A tryptophan, followed by a leucine and a run of five prolines, marks the site explored here on immunity protein Imm1 from Actinopolyspora. The binder is a 68-residue minibinder.

The target sequence, which may be one domain of the protein: MILNASIANKEFQSAEQAEALIEQLLYTDHSSWESRLYVTETFIGPDEVDEDWLPPPPPHEVTLAVDPEAGYGAIRWIGITVEDTGPYVTHNSEAEPEVELLTDGGTPHYFPRSAALPLSDIRNALLEFASNGKRPECVQWQSFDKF

The starting binder: PLFYYKGKNLSYYEEDGRIYIYVNGREWDVVAAEVVKSIEVIDETKDTFVLKINFKFGTRSYKFKKKQ

Co-folded model of the target and the binder:
């Protein structure tokens, strides 16, 4: 499994060993742009694209925003297969931290404050996602109707 | 309404909440019908076509070469 990330609209990285990329994501400033993540079985690159065959897109659209100074982040899951469509966002059953976390820096749109989780929970969720490409079970989720 | 299209270079059909998409006679992808608003096919040139999937969360377009 390969973790692929568009990091706060700054750069794109892919990693087979996800830990370092996840730490980079957690320390990146998301105050202007969200990160987009997806998992693939093979690396995505121009040399891997057949002229006669375009591979299908990843079966999910994952949005991450992190405030490293406040120590919170949030994740949005949108699946395009019947396994798990969503949309869902992370759910904090303990608190509603006062942080601004973007789902879309261009509009803009924001996560609800009840989606903000401590960075340790976000790290664990991203590690699980990187391992299997599925919505992490190690955090709680809530329905979210905004796209 | 059910999604259905049968053409030379693209076909798709809906079954059990899934849309099965075939490109140039080969299964390309399977997507959940509940997140799809519409699907469009655009014959761009004699050699290419565009599959445009209008998801509830946004539109994605894929350009393919036609096979003879």
């Amino acid at each position: 499994m390969i973790l692929n990330a568009s990091i706060a609209n700054k750069e794109f990285q892919s990693a087979e060993q996800a830990e370092a990329l996840i730490e980079q994501l957690l320390y990146t400033d998301h105050s202007s742009w969200e990160s987009r993540l997806y998992v693939t079985e093979t690396f995505i690159g121009p040399d891997e694209v057949d002229e006669d065959w375009l591979p299908p897109p990843p079966p999910h659209e994952v949005t991450l925003a992190v405030d490293p100074e406040a120590g919170y982040g949030a994740i949005r899951w949108i699946g395009i297969t019947v396994e798990d469509t969503g949309p869902y966002v992370t759910h904090n059953s303990e608190a509603e931290p006062e942080v601004e976390l973007l789902t879309d820096g261009g509009t803009p749109h924001y996560f609800p404050r009840s989606a903000a989780l401590p960075l340790s929970d976000i790290r664990n969720a991203l590690l699980e996602f990187a391992s299997n490409g599925k919505r992490p079970e190690c955090v709680q989720w809530q329905s979210f109707d905004k796209f | 309404p059910l999604f259905y299209y049968k053409g030379k270079n693209l076909s798709y059909y809906e079954e059990d909440g899934r849309i099965y998409i075939y490109v140039n006679g080969r299964e390309w992808d399977v997507v959940a019908a509940e997140v799809v608003k519409s699907i469009e096919v655009i014959d761009e040139t004699k050699d290419t076509f565009v599959l445009k999937i209008n998801f509830k969360f946004g539109t994605r377009s894929y350009k393919f070469k036609k096979k003879q």

Every structure and every effect on binding described here is predicted by computation, not measured. Each mutant is compared with the reference, the best design so far.

What happens with Arg26 to Asn and Glu34 to Asp? The binder's Arg26 rests on the target's Trp53, and its Glu34 hydrogen-bonds to Thr85. The pair is disfavored by the calculation, and no reliable pose emerges. Both replacements are shorter and may fall short of their partners.

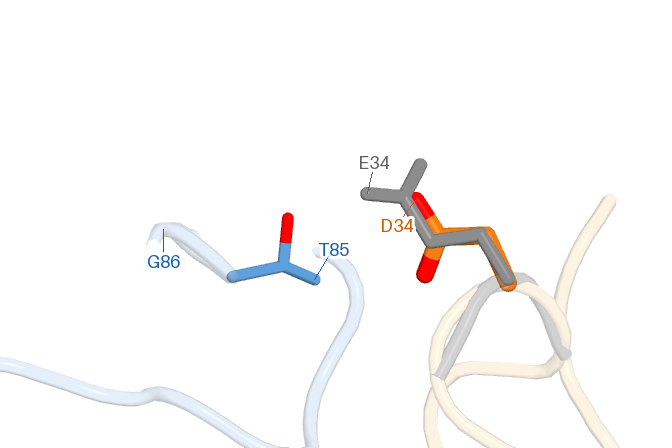
Glu34 to Asp, overlaid on the earlier pose near Thr85 and Gly86, with the old side chain gray, the new one orange and target residues blue. These views use one predicted model apiece and draw its polar contacts as dashes; the text follows the consensus of the predictions, so the two can differ.

How do Trp28 to Phe and Tyr62 to Met fare? The binder's Trp28 lies against Trp53, Pro56 and Pro57 and hydrogen-bonds to the Leu54 backbone, while Tyr62 contacts the target's Leu54 and Pro57. The calculation strongly disfavors this mutant, leaving its placement uncertain. Phenylalanine lacks the indole NH and methionine has no ring to lay against proline, so either loss could matter.

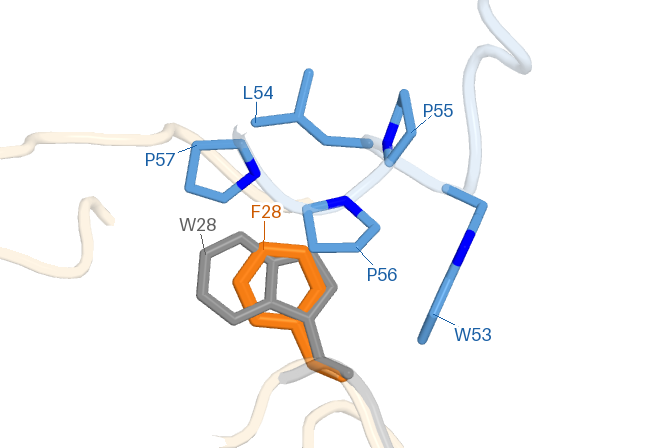
Trp28 to Phe, overlaid on the earlier pose beside target residues Trp53 to Pro57.

What does Phe57 to Pro do? This binder loop residue nestles among the target's Glu61, Ile78, Ile80 and Phe147. Proline is disfavored, with no dependable pose. It probably cannot fill the space the aromatic ring occupies.

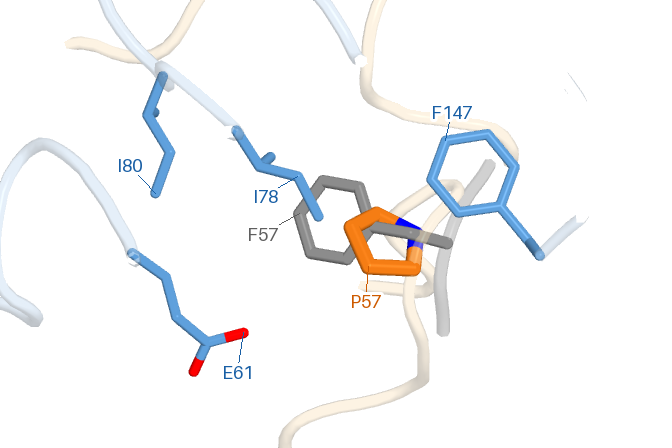
Phe57 to Pro, with the target's Glu61, Ile78, Ile80 and Phe147.

What about Asp29 to Met with Lys56 to Ile? The binder's Asp29 sits against the target's Pro56, and its Lys56 against Phe147. This mutant is strongly favored by the calculation and becomes the reference. Met29 lies on Pro57 and Pro58, and Ile56 keeps the Phe147 contact. The pose shifts: the binder's Val23 and Trp28 settle on Leu54, Arg26 hydrogen-bonds to the Asp52 backbone, and contacts with Trp53 and Val82 are lost. Replacing charges with hydrocarbon-rich side chains plausibly suits these nonpolar surfaces, though the credit cannot be divided.

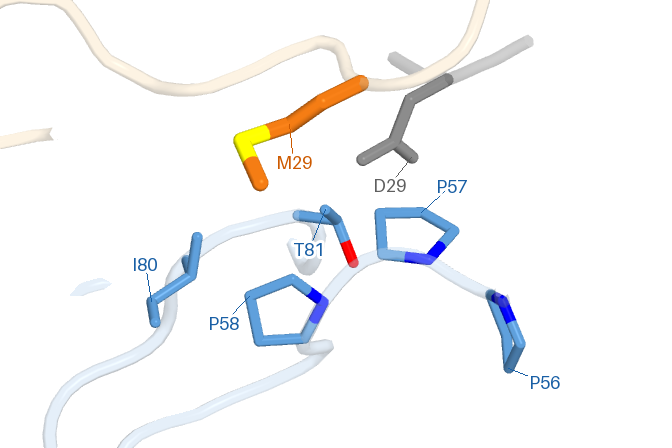
Asp29 to Met, with the target's Pro56, Pro57, Pro58, Ile80 and Thr81.

How does the binder respond to Ala32 to Glu and Lys67 to Glu? Ala32 grazes the target's Ile80 and Thr85, and Lys67 forms a salt bridge with Asp52. The result is heavily disfavored. Glu32 reaches Thr85, but Glu67 finds no lasting partner, and the binder's Val23 and Trp28 leave Leu54. Reversing the charge opposite an aspartate is one likely cost.

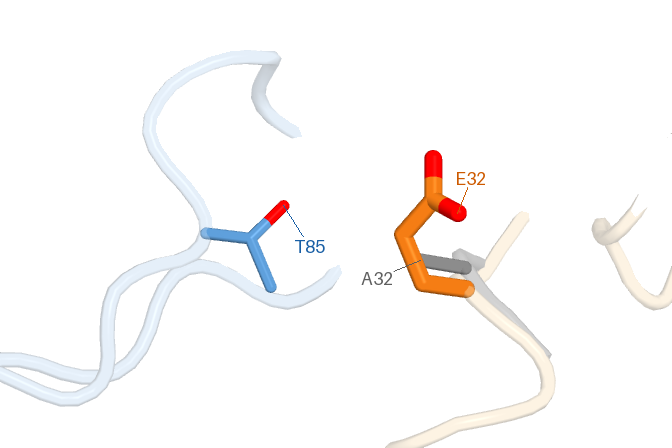
Ala32 to Glu, beside the target's Thr85.

Does Lys65 to Arg make a difference? This binder lysine has no stable contact with the target. The calculation is essentially indifferent, and the reference stays. Arg65 only brushes Asp50 and Glu51, apparently too lightly to count.

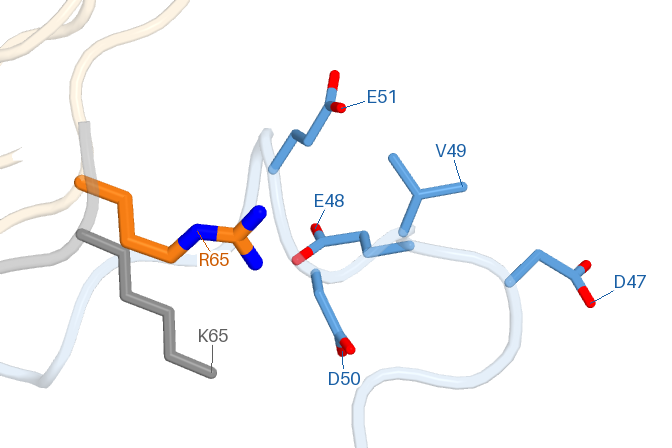
Lys65 to Arg, near target residues Asp47 to Glu51.

What follows from Trp28 to Tyr and Val30 to Gln? The binder's Trp28 now contacts Leu54 and Pro57 and hydrogen-bonds to the Pro55 backbone, while Val30 skims Ile80 and Thr81. The calculation weighs heavily against the pair and gives no trustworthy pose. Tyrosine, like phenylalanine, may not reproduce the indole's breadth and hydrogen-bond geometry, but the glutamine could also be responsible.

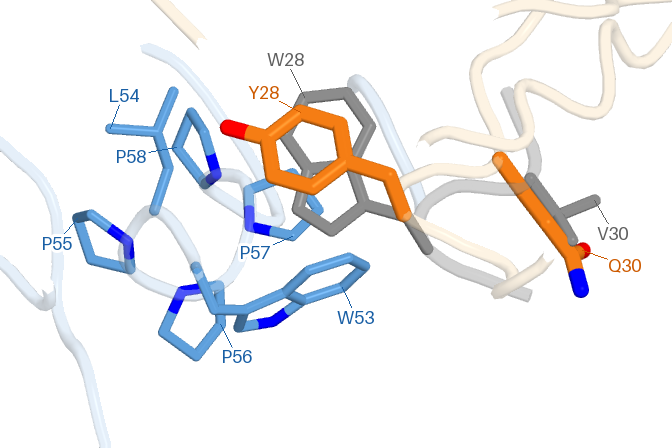
Trp28 to Tyr and Val30 to Gln, with target residues Trp53 to Pro58.

And Val23 to Glu with Arg60 to Met? The binder's Val23 touches Leu54, and its Arg60 pairs with Glu61 despite the like charge of the target's nearby Arg36. This combination is strongly disfavored and cannot be placed reliably. It puts a charge at a nonpolar contact and removes a salt bridge, and either might explain the drop.

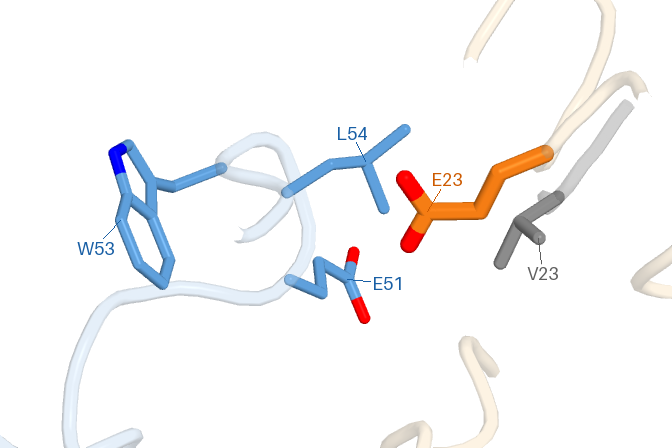
Val23 to Glu, overlaid on the earlier pose near the target's Glu51, Trp53 and Leu54.

Where do Arg18 to Leu and Phe57 to Leu lead? The binder's Arg18 makes glancing contact with Glu83, while Phe57 sits among Glu61, Ile78, Ile80 and Phe147. The mutant is sharply disfavored, its pose unresolved. Phe57 has more contact to lose, which suggests that leucine is a poor stand-in for a flat ring, though that substitution is not tested alone.

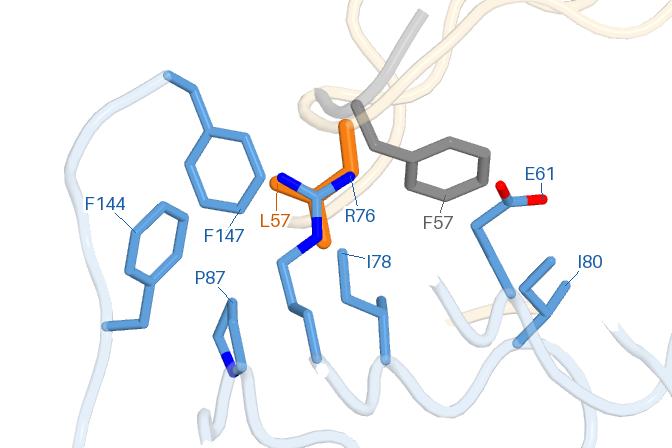
Phe57 to Leu, overlaid on the earlier pose among target residues including Glu61, Ile78, Ile80 and Phe147.

What is the effect of Glu34 to Lys and Ile56 to Lys? The binder's Glu34 leans on Thr85, and its Ile56 on Phe147. The calculation disfavors the two lysines. Lys34 hydrogen-bonds to Thr85, but Lys56 hardly reaches Phe147. The pose slides toward the starting arrangement, with Arg26 and Trp28 back on the target's Trp53 and Val23 off Leu54. This hints that a nonpolar residue 56 helps hold the newer pose.

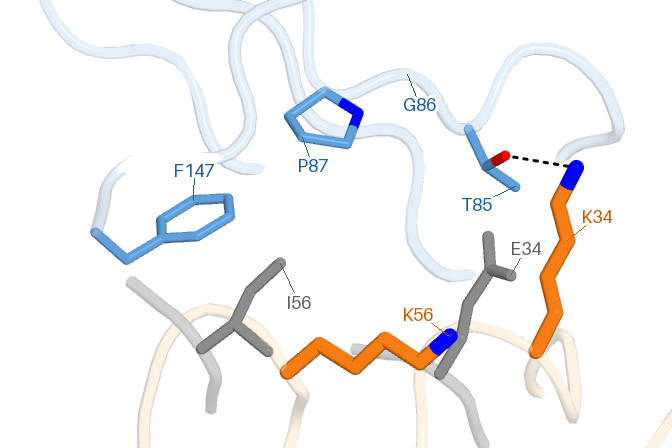
Glu34 to Lys and Ile56 to Lys, with the target's Thr85, Gly86, Pro87 and Phe147.

How do Phe57 to His and Tyr62 to Ile compare with the reference? The binder's Phe57 occupies its niche by Ile78, Ile80 and Phe147, and Tyr62 now lies on Pro58. They are disfavored by a wide margin, and the predicted pose is unreliable. One ring turns more polar and the other disappears, so either could be at fault.

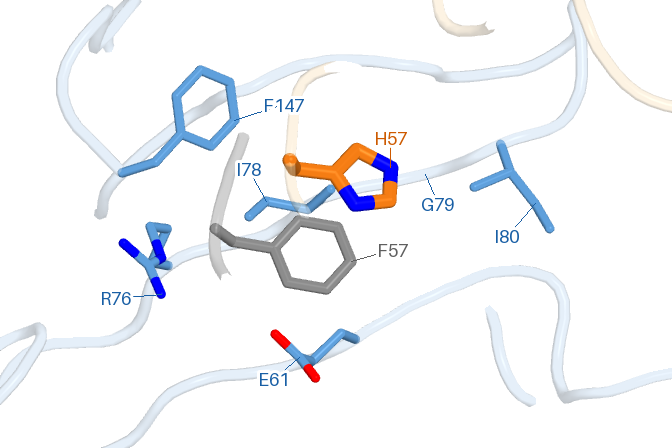
Phe57 to His, with target residues including Glu61, Ile78, Ile80 and Phe147.

What does Phe57 to His do alone? The phenylalanine has the same target neighbors, Glu61, Ile78, Ile80 and Phe147. The calculation strongly disfavors this single substitution, again without a credible pose, so histidine is enough to account for the previous result. Taken with proline and leucine, it suggests that this niche needs a ring that is both large and nonpolar.

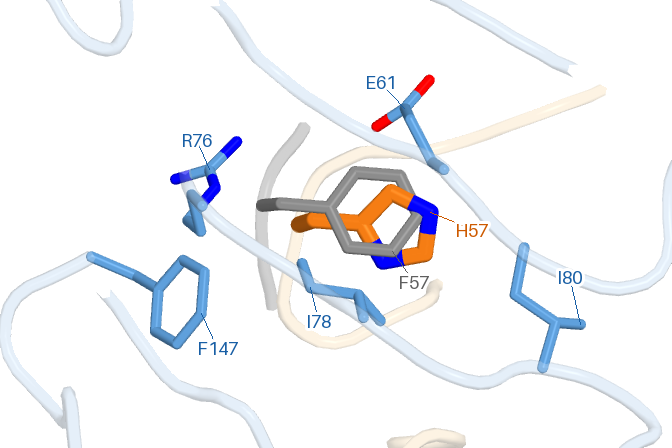
Phe57 to His alone, with the target's Glu61, Arg76, Ile78, Ile80 and Phe147.

Does Lys63 to Arg matter? The binder's Lys63 holds no persistent target contact. The mutant is neither favored nor disfavored, and it is not kept. Arginine finds no steady partner either, as expected for a conservative swap outside the interface.

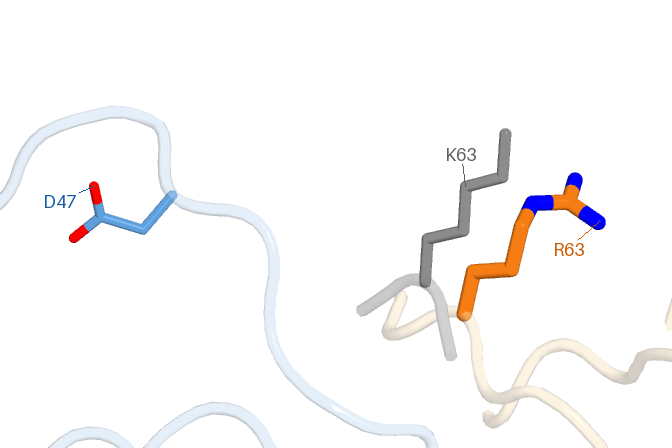
Lys63 to Arg, with the target's Asp47.

What comes of Val35 to Leu? This binder loop residue only just meets the target's Ile78, Gly79 and Thr85. Leucine is favored by the calculation and joins the reference. It packs against Ile78 and Thr85, although the binder's Glu34 loses its Thr85 contact. The extra reach probably closes a gap that valine leaves open.

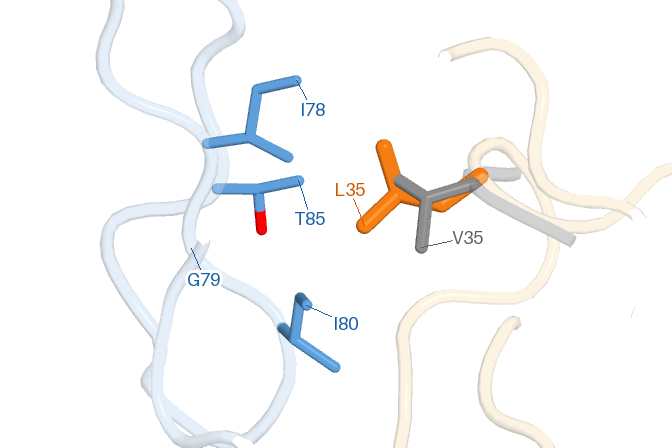
Val35 to Leu, with the target's Ile78, Gly79, Ile80 and Thr85.

How about Phe64 to Tyr? The binder's Phe64 rests on Leu54 and Pro55. The added hydroxyl is strongly disfavored. Tyr64 keeps Leu54 but loses Pro55, the binder's Val23 and Trp28 come off Leu54, and Arg26 trades its Asp52 hydrogen bond for contact with Trp53. A polar tip seems to fit poorly here, unsettling the neighboring contacts.

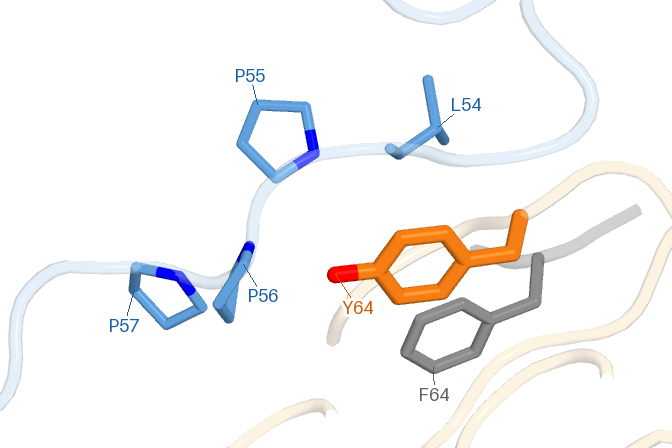
Phe64 to Tyr, with the target's Leu54, Pro55, Pro56 and Pro57.

What happens when Tyr62 to Phe is combined with Lys65 to Arg? The binder's Tyr62 lies on Pro58, and Lys65 now brushes Glu48. The calculation favors the pair, and both are carried forward. Phe62 stays on Pro58, Arg65 has no steady partner, and Phe64 loses touch with Leu54. Since Arg65 alone changed little in an earlier reference, removing the hydroxyl is the likelier cause, though the contacts do not show why.

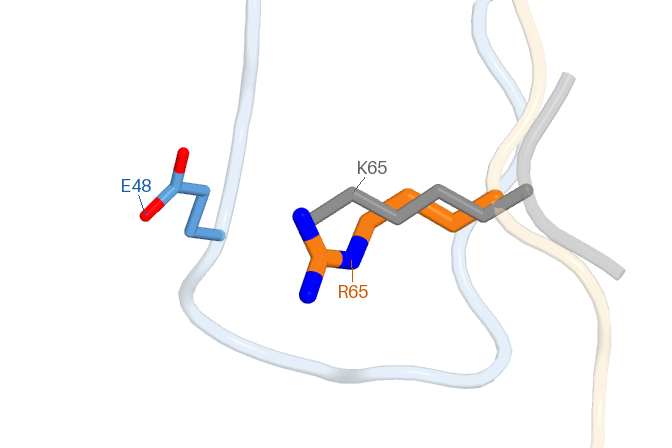
Lys65 to Arg, near the target's Glu48.

That mutant is the best overall, strongly favored over the start and with a confidently predicted interface. It carries Asp29 to Met, Val35 to Leu, Lys56 to Ile, Tyr62 to Phe and Lys65 to Arg.

Its sequence: PLFYYKGKNLSYYEEDGRIYIYVNGREWMVVAAELVKSIEVIDETKDTFVLKINFIFGTRSFKFRKKQ

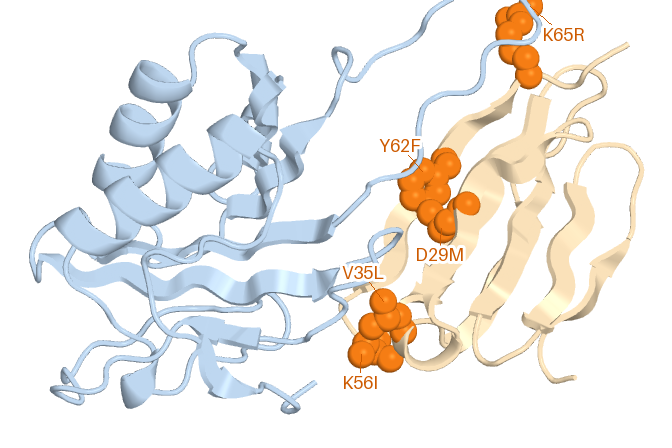
The final complex, with the target pale blue, the binder pale orange and side chains that differ from the start as orange spheres.

The predictions favor a binder that covers two largely nonpolar patches of Imm1. Along the target's Leu54 to Pro58, they favor Val23, Trp28 with its hydrogen bond to the backbone, Met29, and phenylalanines at 62 and 64. Around the target's Ile78, Ile80 and Phe147, they favor phenylalanine at 57, supported by Leu35 and Ile56. The best design also keeps polar links from Arg60 to the target's Glu61 and from Arg26 and Lys67 to Asp52, though none is tested alone.

The clearest things to avoid are a smaller or more polar residue at binder position 57 and a hydroxyl at 64. Paired substitutions also caution against shrinking Trp28, placing charges on the nonpolar patches and breaking the salt bridges. Swapping lysine for arginine at 63 or 65 is predicted to do little on its own.